# Substitutions in a minibinder against a Nocardia primase/polymerase domain protein

Target, a Nocardia DNA primase/polymerase bifunctional N-terminal domain-containing protein (possibly one domain of it): MFERCHTPHEAALVLRHRYGLPVQLLAGRPVVTTGSVLGALVMPPALGRDVLATLATPFPVPVVADPGERTWTFLVTPPSPAAPVDVRVRRGLAEHQVTVVPGGRHVLLPTTDSPRGRHWVGEPDPDVLRMPARSSVIEAVHRVTSLPAASR

Starting binder, 70 residues: DDDEDELKDMLDSLLQKILINGDPDSVDAAEKLIKKIEKYADNKSGKKKLIKLLINEFKDLFKEDDDDDN

A model of the two together, with the target as the first chain:
């Protein structure tokens, strides 16, 4: 995807053109801003793998891995402003190292195809970036984390 | 250089944490510090030590909880 990119501007153009993302540059790095266009959830990769399996969407879920695979960032559709994430739900998610990214925050995007850097875990479909609902991902997290060892 | 790539990866991950979790002043300070680090990176002599020192100062300044912490 980025093999012909020599500058951050070229990577931003690829992301914008291929996925229709409203990409900006911040300190020379392509970002997308959370809010009315999309939201984000950050979680550990081990949890993220289970969440992906639980979601079972008919499309590739857009997930960005940071360098070193310490976290995965799920890109999600934001719910309407009438459906905020309850404080108790956010607290429960935080116990599992899941962060609900507030609106107005910048999510760094991949600039290389290398698995050593920031990269797509699963490359999203081109043309129109389809995203799961934030509530669906949160529900999947709850299903994965609410299964106690006794249920095995 | 593998050491240089590792430092760039650490900086990328720290920046993402600050962009998501930091208040506006912390975000602004992080952007300015990253520009400083990149400017020093253009001077290839001594680059690794200086980048490491600036990243450690960055961590101390923001007092971040990091998995690398023992």
């Amino acid at each position: 995807m980025f093999e012909r990119c020599h500058t951050p501007h070229e990577a931003a153009l690829v992301l914008r053109h291929r996925y229709g993302l409203p990409v900006q540059l911040l300190a020379g790095r392509p970002v997308v801003t959370t809010g009315s266009v999309l939201g984000a959830l950050v979680m550990p990769p081990a949890l993220g793998r289970d969440v992906l399996a639980t979601l079972a969407t008919p499309f590739p879920v857009p997930v960005v891995a940071d360098p070193g695979e310490r976290t995965w960032t799920f890109l999600v559709t934001p719910p309407s402003p009438a459906a905020p994430v309850d404080v108790r739900v956010r607290r429960g998610l935080a116990e599992h190292q899941v962060t609900v990214v507030p609106g107005g925050r910048h999510v760094l995007l991949p600039t290389t195809d290398s698995p050593r850097g920031r990269h797509w875990v699963g490359e999203p479909d081109p043309d129109v970036l389809r995203m799961p609902a934030r509530s669906s991902v949160i529900e999947a997290v709850h299903r994965v984390t609410s299964l106690p060892a006794a249920s095995r | 250089d593998d050491d240089e790539d590792e430092l760039k990866d650490m900086l990328d991950s720290l920046l993402q944490k600050i962009l998501i979790n930091g208040d506006p002043d912390s975000v602004d300070a992080a952007e300015k510090l990253i520009k400083k680090i990149e400017k020093y990176a253009d001077n290839k002599s001594g680059k690794k030590k200086l980048i490491k020192l600036l990243i450690n100062e960055f961590k101390d300044l923001f007092k971040e909880d990091d998995d690398d912490d023992n």

The site combined target strand residues, including Leu26, Arg29 and Arg105 through Leu108, with loop residues such as Pro67, Val101 and Arg118. It offered hydrophobic surface, exposed backbone and positive charge. The binder's first helix made most of the contacts, helped by the second.

All structures and outcomes here were computed, and none was checked by experiment. Each variant was made by substituting binder residues in the baseline, the best design up to that point.

## Aspartate in place of Leu11, serine in place of Leu19

In the first helix, Leu11 had no stable target contact, while Leu19 rested against the target's Leu26, His106 and Leu108. Predicted affinity fell relative to the baseline, which was kept. The variant could not be placed reliably. Serine probably covered that largely hydrophobic patch poorly, although aspartate may also have destabilized the helix.

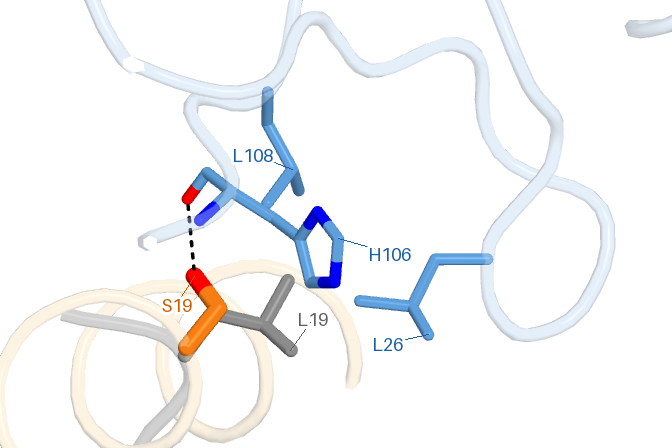
Serine (orange) in place of Leu19 (gray), with target Leu26, His106 and Leu108 (blue). Dashes in these pictures mark polar contacts in a single prediction; the description keeps to bonds found in a majority of the models.

## Serine in place of Asp9, glutamine in place of Asp66

The binder's Asp9, in the first helix, touched target Pro67, while its third-helix Asp66 had no lasting partner. The pair left the predicted interaction about the same and was not adopted. Ser9 still touched the proline, suggesting that this contact did not require a negative charge.

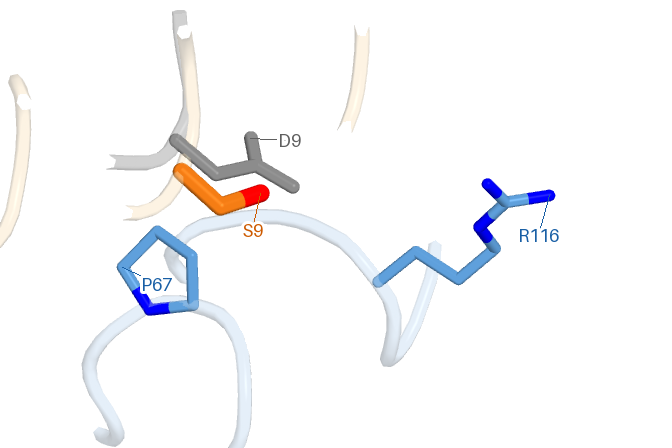
Serine in place of Asp9, with target Pro67 and Arg116.

## Tyrosine in place of Asp9, threonine in place of Asp12, glutamate in place of Gly22 and Asp66

Asp9 and Asp12 lay against target Pro67, and Asp12 formed a salt bridge with target Arg118. Gly22, in a loop, hydrogen-bonded through its backbone to target Arg105; binder Asp66 made no stable contact. With these substitutions, modelled binding declined sharply, and the baseline stood. No dependable pose emerged. Losing the salt bridge or glycine's flexibility could have been responsible.

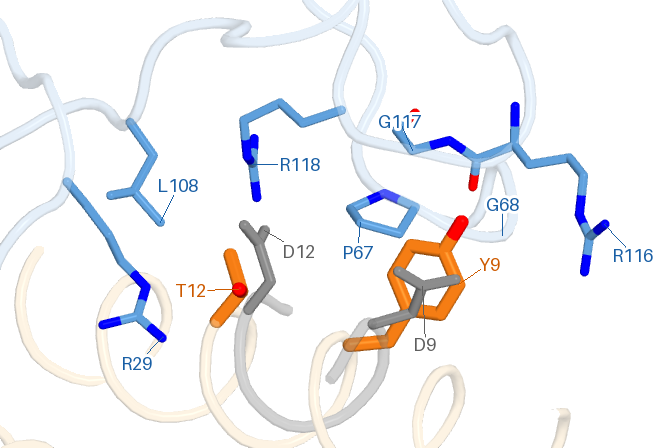
Threonine in place of Asp12 and tyrosine in place of Asp9, overlaid on the baseline pose near target Pro67, Arg116 and Arg118.

## Tyrosine in place of Leu19, glutamate in place of Lys35

Leu19 contacted target Leu26, His106 and Leu108, whereas Lys35, in the second helix, had no regular partner. Engagement was predicted to be enhanced, and this variant became the baseline. Tyr19 kept the same partners, Glu35 gained none, and binder Glu31 lost contact with target Leu26. The aromatic ring may have covered the patch better, or glutamate may have suited the arginine-rich site from a distance.

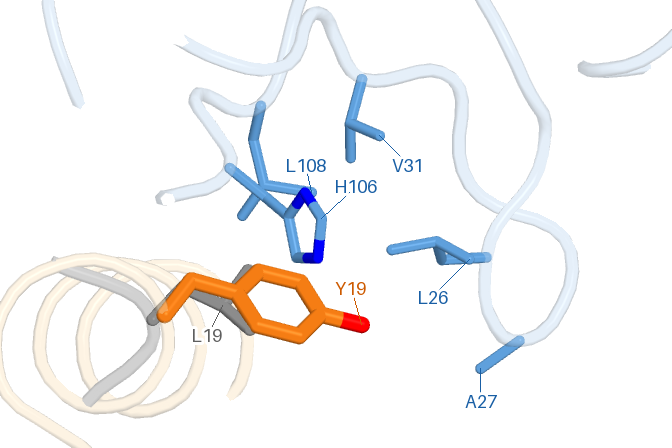
Tyrosine in place of Leu19, with target Leu26, His106 and Leu108.

## Asparagine in place of Asp9, phenylalanine in place of Leu15

Asp9 now formed a salt bridge with target Arg116 besides touching Pro67. Leu15, in the first helix, lay against target Arg29 and Leu108. The model expected binding to fall, so the baseline stayed. Asn9 traded the salt bridge for a hydrogen bond to that arginine's backbone, and binder Asp5 lost touch with the same arginine. Phe15 retained only target Arg29, suggesting that its ring fitted less well than leucine.

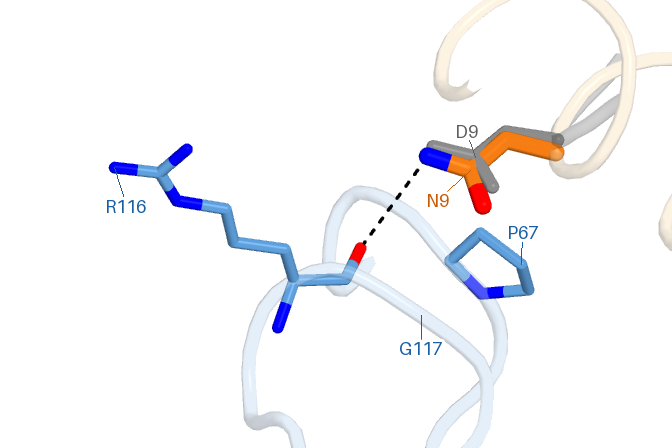
Asparagine in place of Asp9, with target Pro67, Arg116 and Gly117.

## Asparagine in place of Asp9, valine in place of Glu31 and Ile34, lysine in place of Glu57

Asp9 contacted target Pro67 and Arg116. In the second helix, Glu31 touched target Ala27 and Ile34 grazed target Arg29; third-helix Glu57 had no stable contact. Predicted affinity rose, and all four substitutions were carried forward.

Asn9 again bonded to the backbone of target Arg116. Binder Val31 met target Leu26, while Val34 and Glu35 met target Ala27. Asp5 and Leu15 lost contact with target Arg116 and Leu108, respectively. Better hydrophobic packing by the second helix was a plausible cause, though no substitution was isolated.

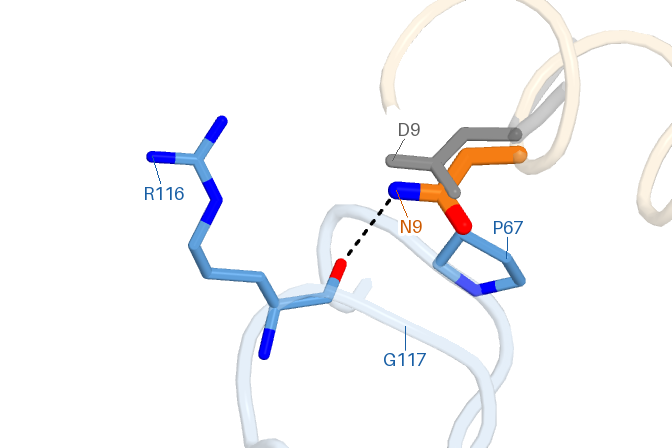
Asparagine in place of Asp9, beside target Pro67, Arg116 and Gly117.

## Proline in place of Asp12, leucine in place of Ile20

Asp12 touched target Pro67 and paired with Arg118. Ile20, late in the first helix, touched target Val101 and bonded through its backbone to Arg105. The substitutions greatly weakened the predicted interaction and were dropped. The binder's position was uncertain. Proline was the likelier cause, since it removes the charge and lacks the amide hydrogen that a helix needs.

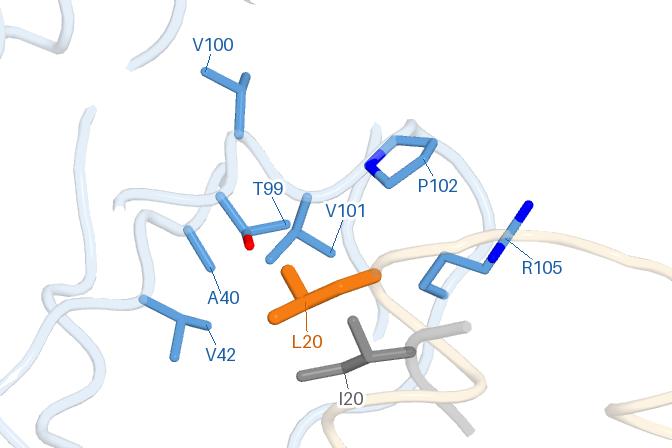
Leucine in place of Ile20, overlaid on the baseline pose near target Val42, Val101 and Arg105.

## Valine in place of Asn9, tryptophan in place of Gly22

Asn9 contacted target Pro67 and the Arg116 backbone, while Gly22 bonded to target Arg105. When both substitutions were introduced, computed binding declined steeply, and neither was kept. The model found no convincing pose. Valine's side chain cannot hydrogen-bond, and tryptophan may have distorted the binder's loop.

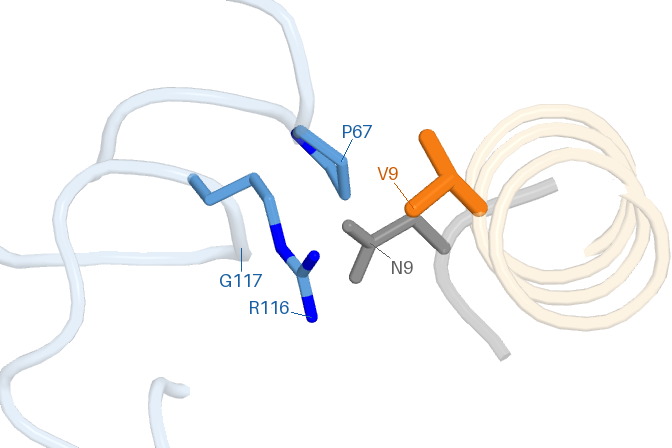
Valine in place of Asn9, with target Pro67, Arg116 and Gly117.

## Asparagine in place of Ser13, arginine in place of Lys17, leucine in place of Ile20, glutamine in place of Ile51

First-helix Ser13 brushed the target's Asp66, Pro67 and Arg70, and Ile20 contacted target Val101 and Arg105. Lys17 and third-helix Ile51 had no consistent partners. Predicted engagement was severely impaired, leaving the baseline unchanged.

Asn13 touched target Pro67 and bonded to its backbone, Leu20 kept isoleucine's contacts, and Val34 lost target Ala27. These contacts did not explain so large a drop; polar Gln51 may have disturbed the binder's fold.

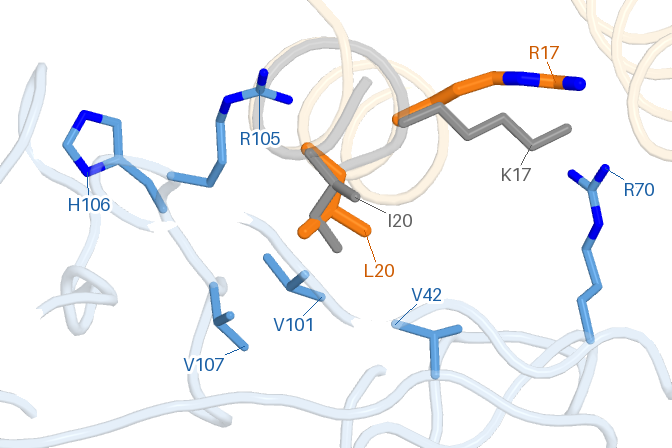
Leucine in place of Ile20 and arginine in place of Lys17, with target Arg70, Val101 and Arg105.

## Isoleucine in place of Ser13, valine in place of Gln16, aspartate in place of Lys17, leucine in place of Ile20

Gln16, in the first helix, hydrogen-bonded to the backbone of target His106 and Leu108 and lay against Val107, Leu108 and Arg118. Ile20 met target Val101 and Arg105, while Ser13 made only glancing contacts and Lys17 no stable ones. The model expected binding to fall markedly, and the variant was set aside. Its pose was unresolved. Valine's inability to make glutamine's hydrogen bonds probably contributed.

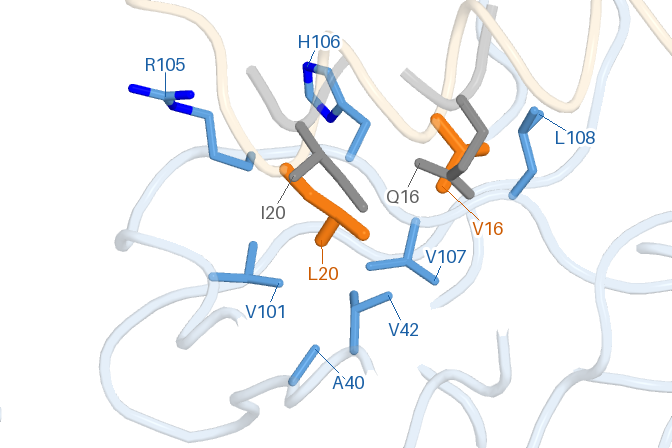
Valine in place of Gln16 and leucine in place of Ile20, overlaid on the baseline pose near target Val101, His106 and Leu108.

## Isoleucine in place of Leu11, leucine in place of Ile20

Leu11 grazed target Arg29, and Ile20 contacted target Val101 and Arg105. For this variant, predicted affinity rose, making it the baseline. Both new residues kept the old partners, so the contacts did not explain the gain. The result suggested that earlier losses involving Leu20 came from the accompanying substitutions.

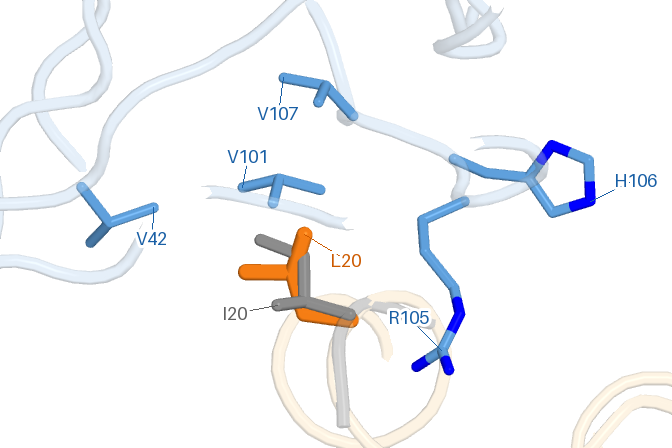
Leucine in place of Ile20, with target Val42, Val101 and Arg105.

## Threonine in place of Asp12, leucine in place of Gln16 and Lys17, glutamate in place of Asp69

Asp12 paired with target Arg118, and Gln16 bonded to target His106 and Leu108. Neither Lys17 nor third-helix Asp69 had a lasting contact. This set weakened the modelled interaction drastically and was discarded. No reliable placement was found, plausibly because the salt bridge and the hydrogen bonds were removed together.

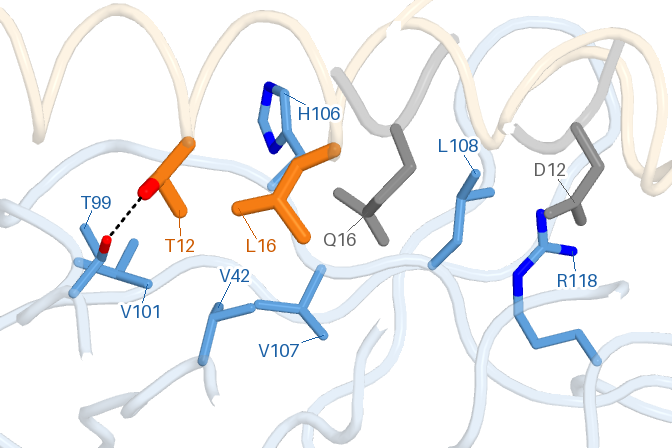
Leucine in place of Gln16 and threonine in place of Asp12, with target His106, Leu108 and Arg118.

## Leucine in place of Gln16, glutamate in place of Asp65

Gln16 bonded to the target backbone at His106 and Leu108; third-helix Asp65 had no stable partner. With this pair introduced, predicted binding declined sharply, and the baseline was retained.

Leu16 touched only target Leu108. Asp12 lost its packing against target Pro67 and Arg118 and gained a salt bridge to Arg29, while Tyr19 gained contacts with target Val31 and the Leu26 backbone. Because the other substitution was conservative, losing glutamine's hydrogen bonds most likely let the helix shift.

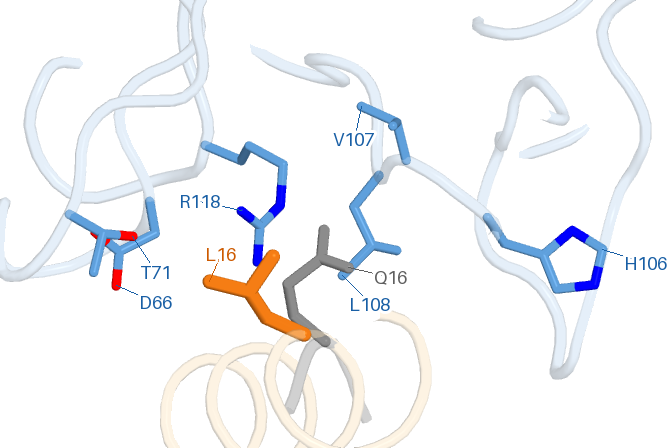
Leucine in place of Gln16, with target His106, Val107, Leu108 and Arg118.

## Phenylalanine in place of Leu15, asparagine in place of Glu38

Both original residues engaged target Arg29, Leu15 by packing and second-helix Glu38 through a salt bridge. Engagement was expected to be badly impaired, and the pair was not kept.

Phe15 still met the arginine, but Asn38 did not. Tyr19 gained contacts, while binder Gln16, Val31 and Val34 lost target Val107, Leu26 and Ala27, respectively. The missing charge, the bulky ring or both may have displaced the second helix.

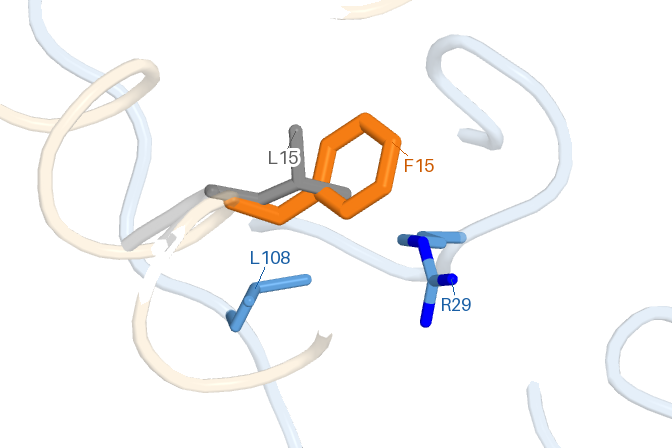
Phenylalanine in place of Leu15, with target Arg29 and Leu108.

## Asparagine in place of Ser13, leucine in place of Tyr19

Ser13 brushed target Pro67, and Tyr19 covered target Leu26, His106 and Leu108. The model expected binding to fall far below the baseline, which stood.

Leu19 kept tyrosine's partners, Asn13 bonded to the backbone of target Pro67, and Leu15 regained target Leu108, so the contacts offered no clear explanation. Leucine may have covered less surface, or asparagine may have crowded the interface.

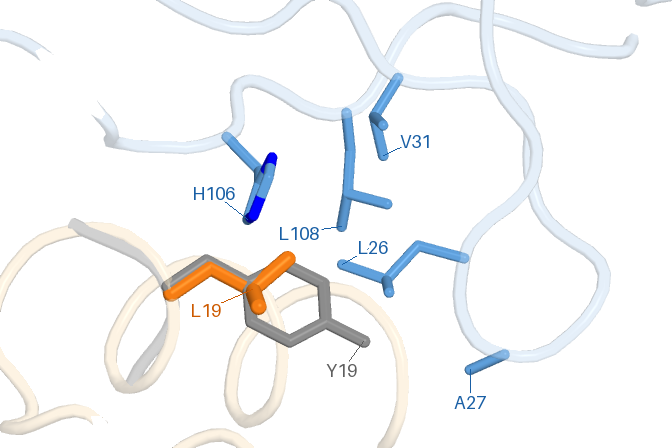
Leucine in place of Tyr19, with target Leu26, His106 and Leu108.

## Arginine in place of Asp2, tyrosine in place of Asp12

Asp2, early in the first helix, grazed target Arg116, while Asp12 touched target Pro67 and paired with Arg118. Predicted affinity fell steeply, and the baseline remained. The model could not settle on a pose. Tyrosine probably fitted poorly and could not form the salt bridge, and Arg2 may have repelled the target's arginines.

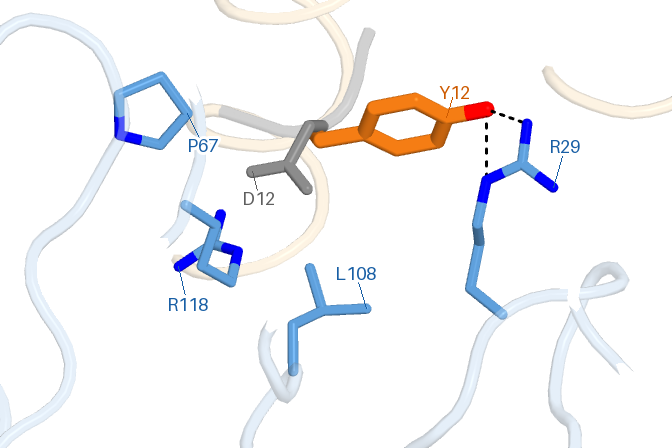
Tyrosine in place of Asp12, with target Arg29, Pro67, Leu108 and Arg118.

## The final design

Best design overall: DDDEDELKNMIDSLLQKIYLNGDPDSVDAAVKLVEKIEKYADNKSGKKKLIKLLINKFKDLFKEDDDDDN

This design was predicted to bind far better than the start, with a confidently modelled interface. Its substituted residues were Asn9, Ile11, Tyr19, Leu20, Val31, Val34, Glu35 and Lys57.

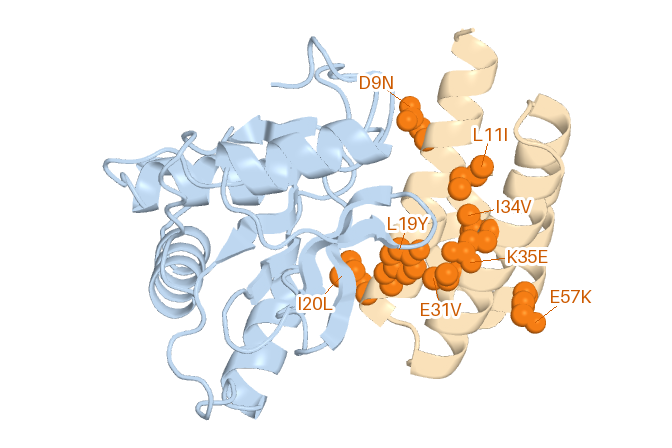
The final complex, with the target pale blue, the binder pale orange and side chains that differ from the start as orange spheres.

## What the target wanted from a binder

The predictions favored polar anchors among hydrophobic contacts. On the binder's first helix, these anchors were glutamine at 16 for the backbone of target His106 and Leu108, and aspartate at 12 for target Arg118. Around them, the preferred design had leucine at 15 against target Arg29, tyrosine at 19 over target Leu26, His106 and Leu108, and leucine at 20 against target Val101. Position 9 accepted small polar side chains. On the second helix, valines at 31 and 34 covered target Leu26 and Ala27, and glutamate at 38 paired with target Arg29.

The predictions disfavored variants that replaced binder Asp12, Gln16, Gly22 or Glu38, or that carried valine at 9, asparagine at 13, phenylalanine at 15 or a smaller residue at 19. Every variant combined substitutions, so these preferences remained inferences. The most consistent warning was against giving up the charge at 12 or the hydrogen-bonding amide at 16.